Biochemist: The starting design is an 80-residue minibinder: MKTEKELFKEFLEEMKERFPVPGYLEIMDAGLEKVDEIVFDPEANFNADAYDDPDNPNYYFRLFPPAFRNFLRRYEKENR

Its target is the von Hippel-Lindau disease tumour suppressor beta domain-containing protein from Digenea, or one domain of it: MNGHTLRSSSDTNPVTITFSNESSWNVLLLWYDYEGRCVLYASIRSGRTCSLFSFLTHPWVAVDAISFCPMSLTVSGRTDDADAGPQERTSLCVFIPSERYLSSQQPSTISVSIKLPVLSLADLCKRRVQTMLPPDCIRQLDLPQLLINTLLRPLTVPWDRLATNRT

Backbone model:
């Protein structure tokens, strides 16, 4: 999870991915590279799409541009397809292209919808806290440390270090 | 020694060789046609709002960062 298992590992099976931001939030599209680093690939505004060439094995995630809350990812147009499997019924936090999504048409194109995460009352409160409070204030909340750590994780994503190391 | 434009042209030619599928070839040929208009600036290409606009020359550069980054890694290893 901390970059040891999530990485791109192949460049032999190309796919085209169209990410459609169907949420009301602006999102950041992130890619895990061949060393397992989480790389900012693009910013996608609400209602926009971003098409790209990728390969099987390449992990992709989308996060809220403001709070870094993970967005829900689903493969579009496959909810009633028996071959789509259970992944269309559950929120995906990470999309990894695989052969199960490929069609017989070429080039192989996969449509992925970026949607608001499934929001419990706790999730709504978490996002509101993350968008309204600086990290120091989050640390002072009278909450279990596990919850505080969860609230702080997007604010400490390693990709900030990668950007600094480039200078 | 080679400029990023020269490397991107070589990358697109390699991609055409590796993946000779009409849909991919059309996109790669369009990228080659517009390559002199592409702005090779990481900030312009990675931090700009992404959306599909084939009339924007930088669209063709933004399509390929995973593959192009892998190409660059191989080039650097071969020239060290």
């Amino acid at each position: 999870m901390n970059g040891h298992t999530l990485r791109s590992s192949s460049d032999t099976n190309p796919v085209t991915i169209t990410f459609s931001n169907e949420s009301s939030w602006n999102v950041l599209l992130l890619w895990y590279d061949y060393e397992g680093r989480c790389v900012l690939y693009a910013s996608i505004r609400s209602g926009r799409t971003c098409s790209l060439f990728s390969f099987l094995t390449h992990p992709w995630v989308a996060v809220d541009a403001i709070s870094f809350c993970p967005m829900s990812l689903t493969v579009s147009g496959r909810t009633d397809d028996a071959d789509a499997g259970p992944q269309e019924r559950t929120s995906l936090c990470v999309f990894i292209p695989s052969e199960r999504y490929l069609s017989s048409q070429q080039p192989s194109t996969i449509s992925v919808s970026i949607k608001l995460p499934v929001l419990s009352l706790a999730d709504l409160c978490k996002r509101r806290v993350q968008t309204m409070l600086p990290p120091d204030c989050i640390r002072q909340l009278d909450l279990p440390q596990l919850l505080i750590n969860t609230l702080l994780r997007p604010l400490t994503v390693p990709w900030d270090r990668l950007a600094t190391n480039r200078t | 020694m080679k400029t990023e434009k020269e490397l991107f042209k070589e990358f697109l030619e390699e991609m055409k060789e590796r993946f000779p599928v009409p849909g991919y070839l059309e996109i790669m040929d369009a990228g080659l046609e517009k390559v002199d208009e592409i702005v090779f600036d990481p900030e312009a290409n990675f931090n700009a709002d992404a959306y599909d606009d084939p009339d924007n020359p930088n669209y063709y550069f933004r399509l390929f960062p995973p593959a192009f980054r892998n190409f660059l890694r191989r080039y650097e290893k071969e020239n060290r």

How does the binder sit?

Structural biologist: Its fourth helix lies across the target's aromatic residues Trp31, Tyr34, Tyr41, Phe53, Phe55 and Trp60. Binder Phe19 and Tyr24 meet target Pro14, binder Arg18 pairs with target Asp11, and a binder loop reaches target Arg45, Thr49 and Ser51. These structures, and every mutation's effect, are inferred from computed predictions rather than measured.

Biochemist: Binder Leu63, in the fourth helix, touches target Leu52 and shares a backbone hydrogen bond with Phe53. Does Leu63→Phe weaken predicted binding?

Structural biologist: No, predicted binding is far stronger, and this becomes the working design. Phe63 keeps the backbone bond and rests against target Thr16, Ser51, Leu52 and Phe53, while binder Tyr24 gains hydrogen bonds to Thr16. The broader ring probably covers these strands more fully.

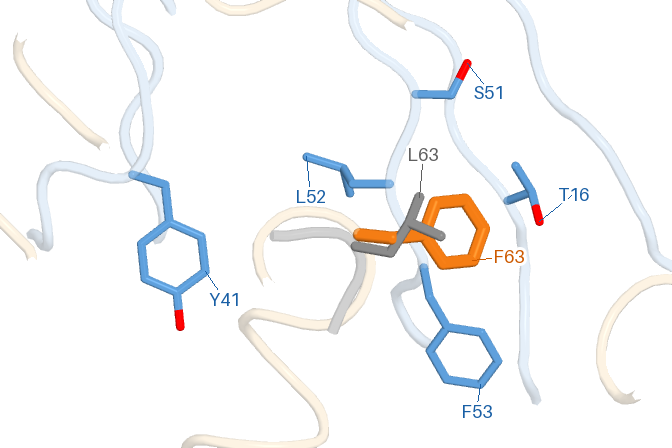
Binder Leu63→Phe, with the old side chain gray, the new one orange, and target Thr16, Tyr41, Ser51, Leu52 and Phe53 blue. In every panel, a dashed line is a polar contact in that particular model; the discussion ignores those that don't recur across predictions.

Biochemist: In that helix, binder Arg62 grazes target Leu52, and binder Asn70 meets target Tyr34 and hydrogen-bonds to Asp11. Is Arg62→Lys + Phe63→His + Asn70→Asp an upgrade?

Structural biologist: No, a large predicted downgrade. The variant cannot be placed reliably on the target, so contacts cannot explain the result.

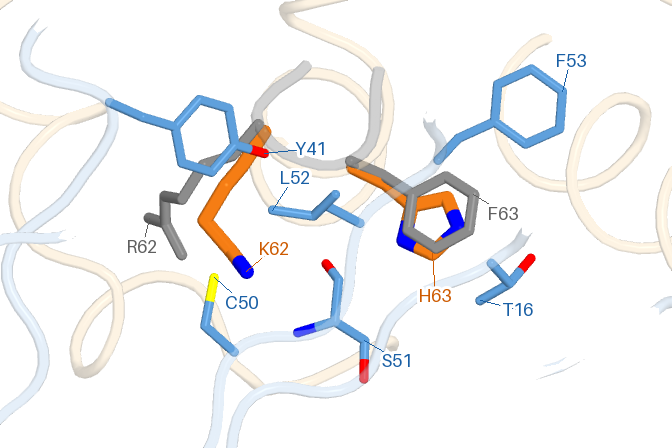
Binder Phe63→His + Arg62→Lys, with target Thr16, Ser51, Leu52 and Phe53.

Biochemist: Binder Pro66, also in that helix, nestles against target Trp31, Tyr41 and Trp60. Does Pro66→Ala make a better or worse binder?

Structural biologist: A far worse one, as modelled. Alanine reaches only Trp31, the binder shifts, and its Tyr24 loses the bonds to target Thr16. Proline's ring seems to seat the helix in this aromatic cluster.

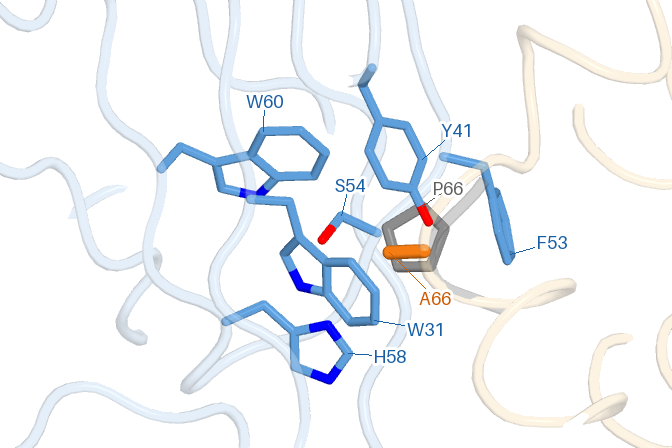
Binder Pro66→Ala, with target Trp31, Tyr41 and Trp60.

Biochemist: Besides bonding to Thr16, Tyr24 in the binder's second helix touches target Pro14, Phe53 and Pro107. Does Tyr24→Asp weaken binding?

Structural biologist: Yes, predicted binding is much weaker. Aspartate retains only Phe53, and binder Val21 leaves target Gln106 and Pro107. A short, charged side chain probably suits this largely nonpolar patch poorly.

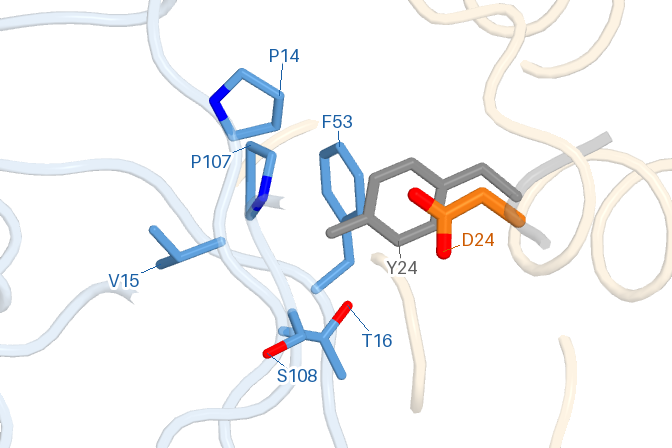
Binder Tyr24→Asp, with target Pro14, Thr16, Phe53 and Pro107.

Biochemist: Binder loop residue Asp49 currently lies against target Arg45 and forms a salt bridge with Arg48. Is Asp49→Ala an upgrade?

Structural biologist: No, a predicted sideways move, so Asp49 stays. Alanine only brushes target Ser43, which binder Phe46 now contacts. The salt bridge appears dispensable, or the new packing offsets its loss.

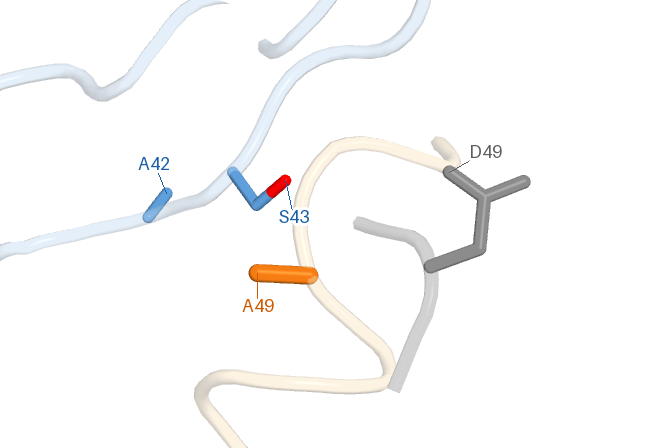
Binder Asp49→Ala, with the old binder laid onto the new pose beside target Ala42 and Ser43.

Biochemist: Asp52, in the same binder loop, hydrogen-bonds to target Thr49 and Ser51 and touches Cys50. Is the binder better or worse with Asp52→His?

Structural biologist: Worse, in the prediction. Histidine keeps just a faint contact with Thr49. The compact carboxylate probably accepts hydrogen bonds from this strand in a way the bulkier ring cannot.

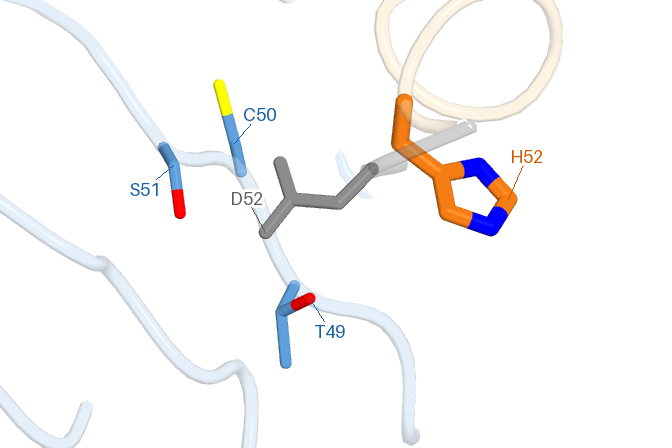
Binder Asp52→His, with target Thr49, Cys50 and Ser51.

Biochemist: In the fourth helix, binder Pro65 touches target Tyr41, while binder Phe63 and Asn70 sit as before. Does Phe63→Pro + Pro65→Arg + Asn70→Glu weaken binding?

Structural biologist: Yes, it is predicted to be far weaker. Pro63 keeps only the backbone bond, Arg65 adds a hydrogen bond to Tyr41's backbone, and Glu70 retains target Tyr34 but loses Asp11. Removing the phenyl ring is a plausible cost, though no mutation is isolated.

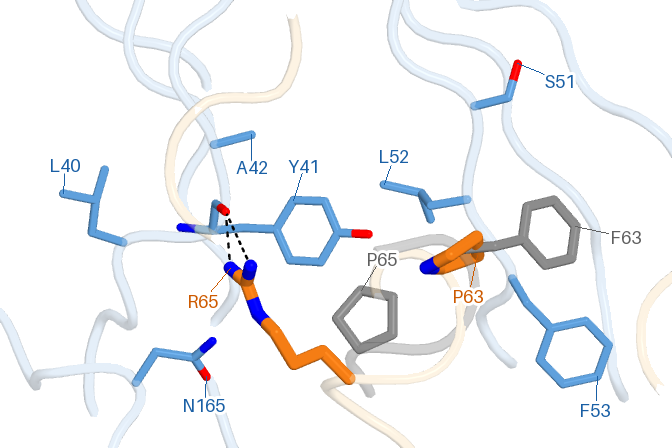
Binder Phe63→Pro + Pro65→Arg, with target Tyr41, Ser51, Leu52 and Phe53.

Biochemist: Arg18, in the binder's first helix, holds target Asp11 by a salt bridge and a bond to its backbone. Binder Ala48 skims target Ser43, beside Asp49 and its arginine partners. Is Arg18→Lys + Ala48→Ser + Asp49→Asn an upgrade?

Structural biologist: No, a steep computed downgrade. Lysine hardly reaches Asp11, and neither loop residue keeps a stable contact. Since position 49 tolerates alanine, I suspect the loss of arginine's reach and hydrogen bonding, but the loop mutations may contribute.

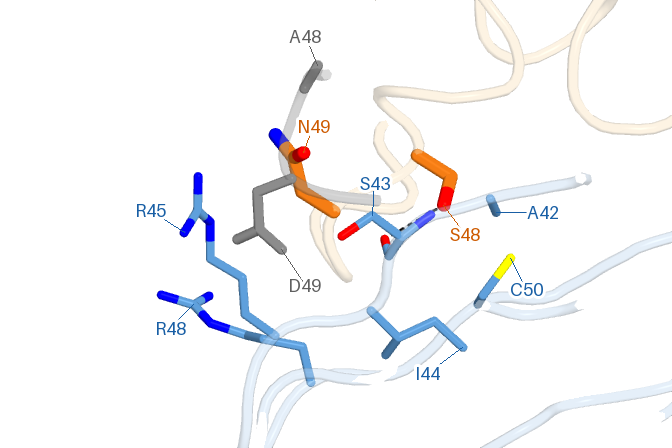
Binder Asp49→Asn + Ala48→Ser, with target Ser43, Arg45 and Arg48.

Biochemist: Binder loop residue Ala50 shares a backbone bond with target Ser43, and the binder's helical Phe64 touches target Phe53. With Asp11's partner changed again, is Arg18→Lys + Ala50→Gly + Phe64→Leu better or worse?

Structural biologist: Far worse, by prediction. No dependable arrangement emerges, so the cause is unresolved, although glycine could loosen the loop and the other mutations could weaken side-chain contacts.

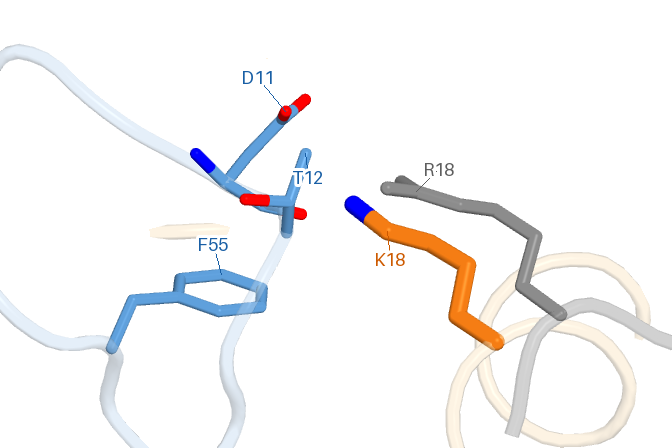
Binder Arg18→Lys, with the variant laid onto the earlier design's pose beside target Asp11, Thr12 and Phe55.

Biochemist: Binder loop residue Phe19 contacts target Pro14, Phe53 and Phe55, while binder Asn70 and Arg73 meet target Tyr34 from the fourth helix. Does Phe19→Leu + Asn70→Phe + Arg73→Ile weaken binding?

Structural biologist: Yes, expected binding is much weaker. The variant's placement is too uncertain to say whether the smaller residue at 19 or the greasier helix matters more.

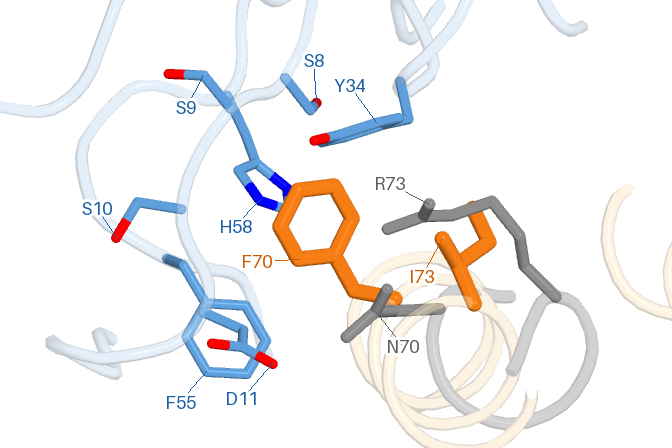
Binder Asn70→Phe + Arg73→Ile, with target Asp11, Tyr34 and Phe55.

Biochemist: Along that binder helix, Pro65 touches target Tyr41, Ala67 touches target Phe53 and Phe55, and Arg69 touches target Trp31. Is Pro65→Arg + Ala67→Pro + Arg69→Asp an upgrade?

Structural biologist: Yes, a predicted upgrade, and all three join Phe63 in the working design. Arg65 hydrogen-bonds to the backbone of target Leu40 and Tyr41, Pro67 keeps alanine's partners, and Asp69 scarcely meets Trp31. Binder Phe46 gains target Leu28 and Ser43, though binder Asn70 loses its bond to target Asp11. Better engagement of the strands may explain the gain, but no mutation earns the credit alone.

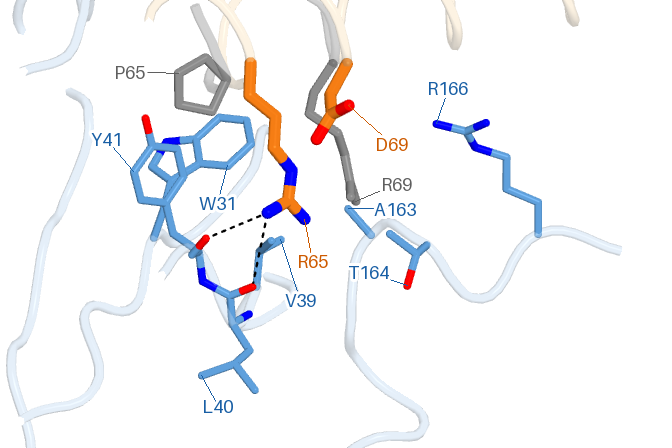
Binder Arg69→Asp + Pro65→Arg, with target Trp31, Val39, Leu40 and Tyr41.

Biochemist: Binder Arg18 still pairs with target Asp11. Does Arg18→Asn give a better or worse binder?

Structural biologist: A far worse one, as computed. The binder shifts, and Asn18 instead meets target Val39 and the backbone of Leu40. The long, positive arginine probably helps fix the binder's orientation through Asp11.

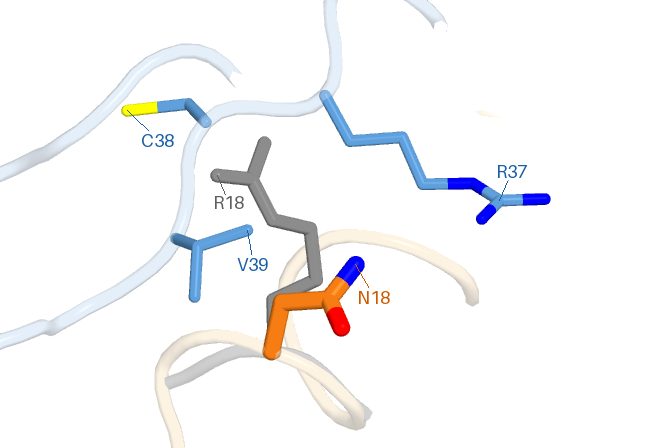
Binder Arg18→Asn, with the old binder laid onto the new pose beside target Arg37, Cys38 and Val39.

Biochemist: Binder Phe19 now rests against target Pro14 and Phe55. Does Phe19→Val weaken binding?

Structural biologist: Yes, modelled binding is weaker. Valine keeps Pro14 but loses Phe55, and binder Asp52 loses a hydrogen bond to target Thr49. Valine is probably too short to span the patch.

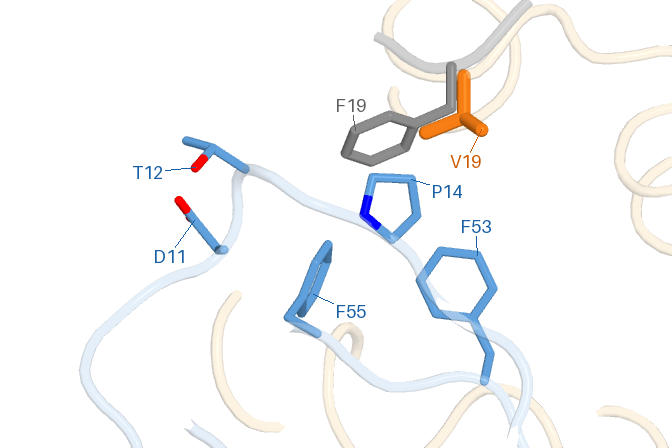
Binder Phe19→Val, with target Pro14, Phe53 and Phe55.

Biochemist: Binder Asp69 only grazes target Trp31. Is Asp69→Met an upgrade?

Structural biologist: No, the prediction is a sideways move, so Asp69 stays. Methionine lies against target Trp31 and Val39, yet the added contact brings no evident benefit, suggesting this position contributes little.

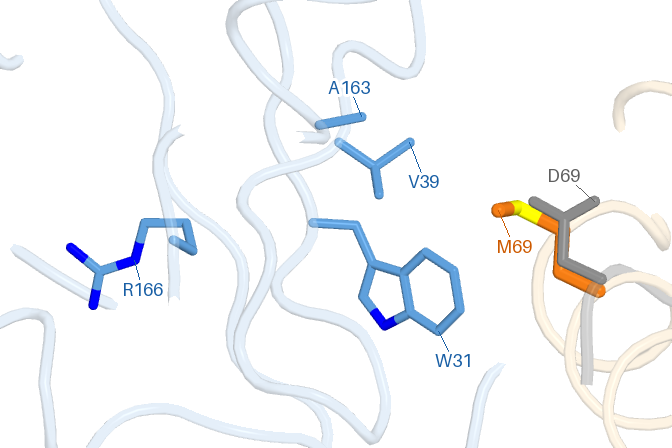
Binder Asp69→Met, with target Trp31 and Val39.

Biochemist: In the binder's loops, Val21 touches target Gln106, and Asn47 brushes target Ser43 and Arg45. Binder Phe63 still covers target Thr16 and Ser51 through Phe53. Is Val21→Asn + Asn47→Tyr + Phe63→Gln better or worse?

Structural biologist: Much worse, in the prediction. Asn21 keeps Gln106, Tyr47 finds no lasting partner, and Gln63 retains only target Leu52 and the backbone bond. Lost aromatic packing is again a likely contributor, though not separable from the other changes.

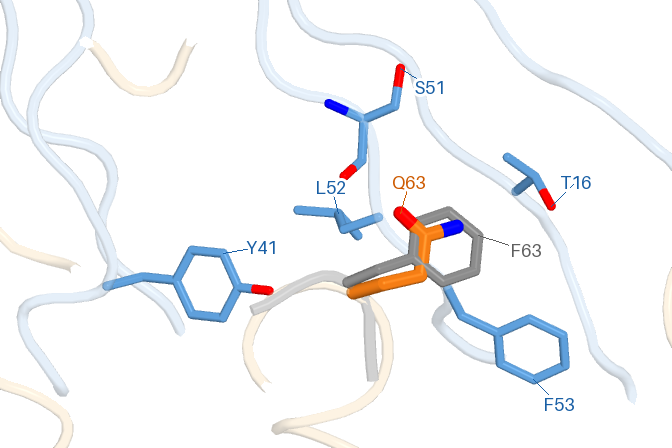
Binder Phe63→Gln, with target Thr16, Ser51, Leu52 and Phe53.

Biochemist: Met15, in the binder's first helix, touches target Phe53, and binder Phe19 spans target Pro14 and Phe55. Binder Ala48 now meets target Cys50 and shares a backbone bond with Ser43. Does Met15→Glu + Phe19→Leu + Ala48→Gln weaken binding?

Structural biologist: Yes, predicted binding is far weaker. Leu19 keeps the same partners, but Glu15 only skims Phe55, Gln48 disengages, and binder Phe46 loses its backbone bond to Ser43. Charge beside the aromatic patch and disrupted backbone pairing could both be responsible.

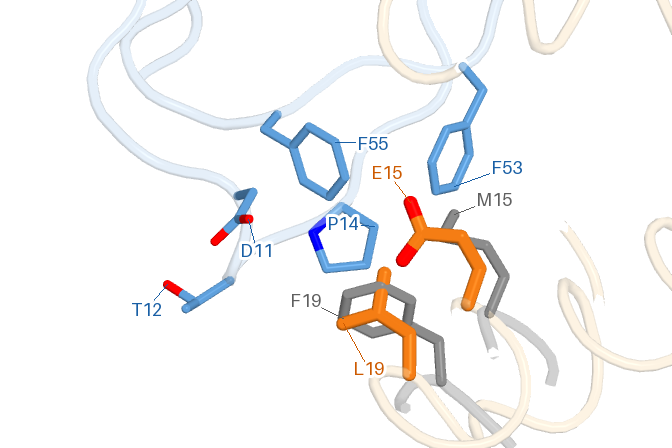
Binder Phe19→Leu + Met15→Glu, with target Pro14, Phe53 and Phe55.

Biochemist: Which variant ranks best overall?

Structural biologist: The working design carrying Leu63→Phe + Pro65→Arg + Ala67→Pro + Arg69→Asp. It has a confidently modelled interface and is predicted to bind far better than the start.

Its sequence is: MKTEKELFKEFLEEMKERFPVPGYLEIMDAGLEKVDEIVFDPEANFNADAYDDPDNPNYYFRFFRPPFDNFLRRYEKENR

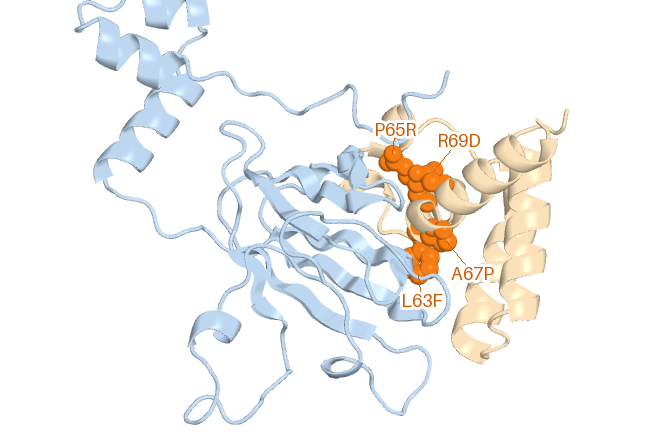
The whole final complex, with the target pale blue, the binder pale orange, and side chains that differ from the start as orange spheres.

Biochemist: What does this target want from a binder?

Structural biologist: The predictions favor rings against its nonpolar face: binder Phe63 over the strand bearing target Phe53, binder Pro66 among target Trp31, Tyr41 and Trp60, and binder Phe19 and Tyr24 around target Pro14. Around that core, they favor arginine at binder position 18 for target Asp11, and aspartate at 52 for target Thr49 and Ser51.

Binder Arg65, Pro67 and Asp69 are favored as a set, accompanied by backbone pairing with target Ser43, while binder positions 49 and 69 tolerate some change. The predictions argue against shrinking the core rings, putting aspartate at 24, shortening Arg18 to a neutral residue or placing bulky histidine at 52. Less certainly, because the evidence comes from combined mutations, they also disfavor polar replacements at binder positions 15 and 63.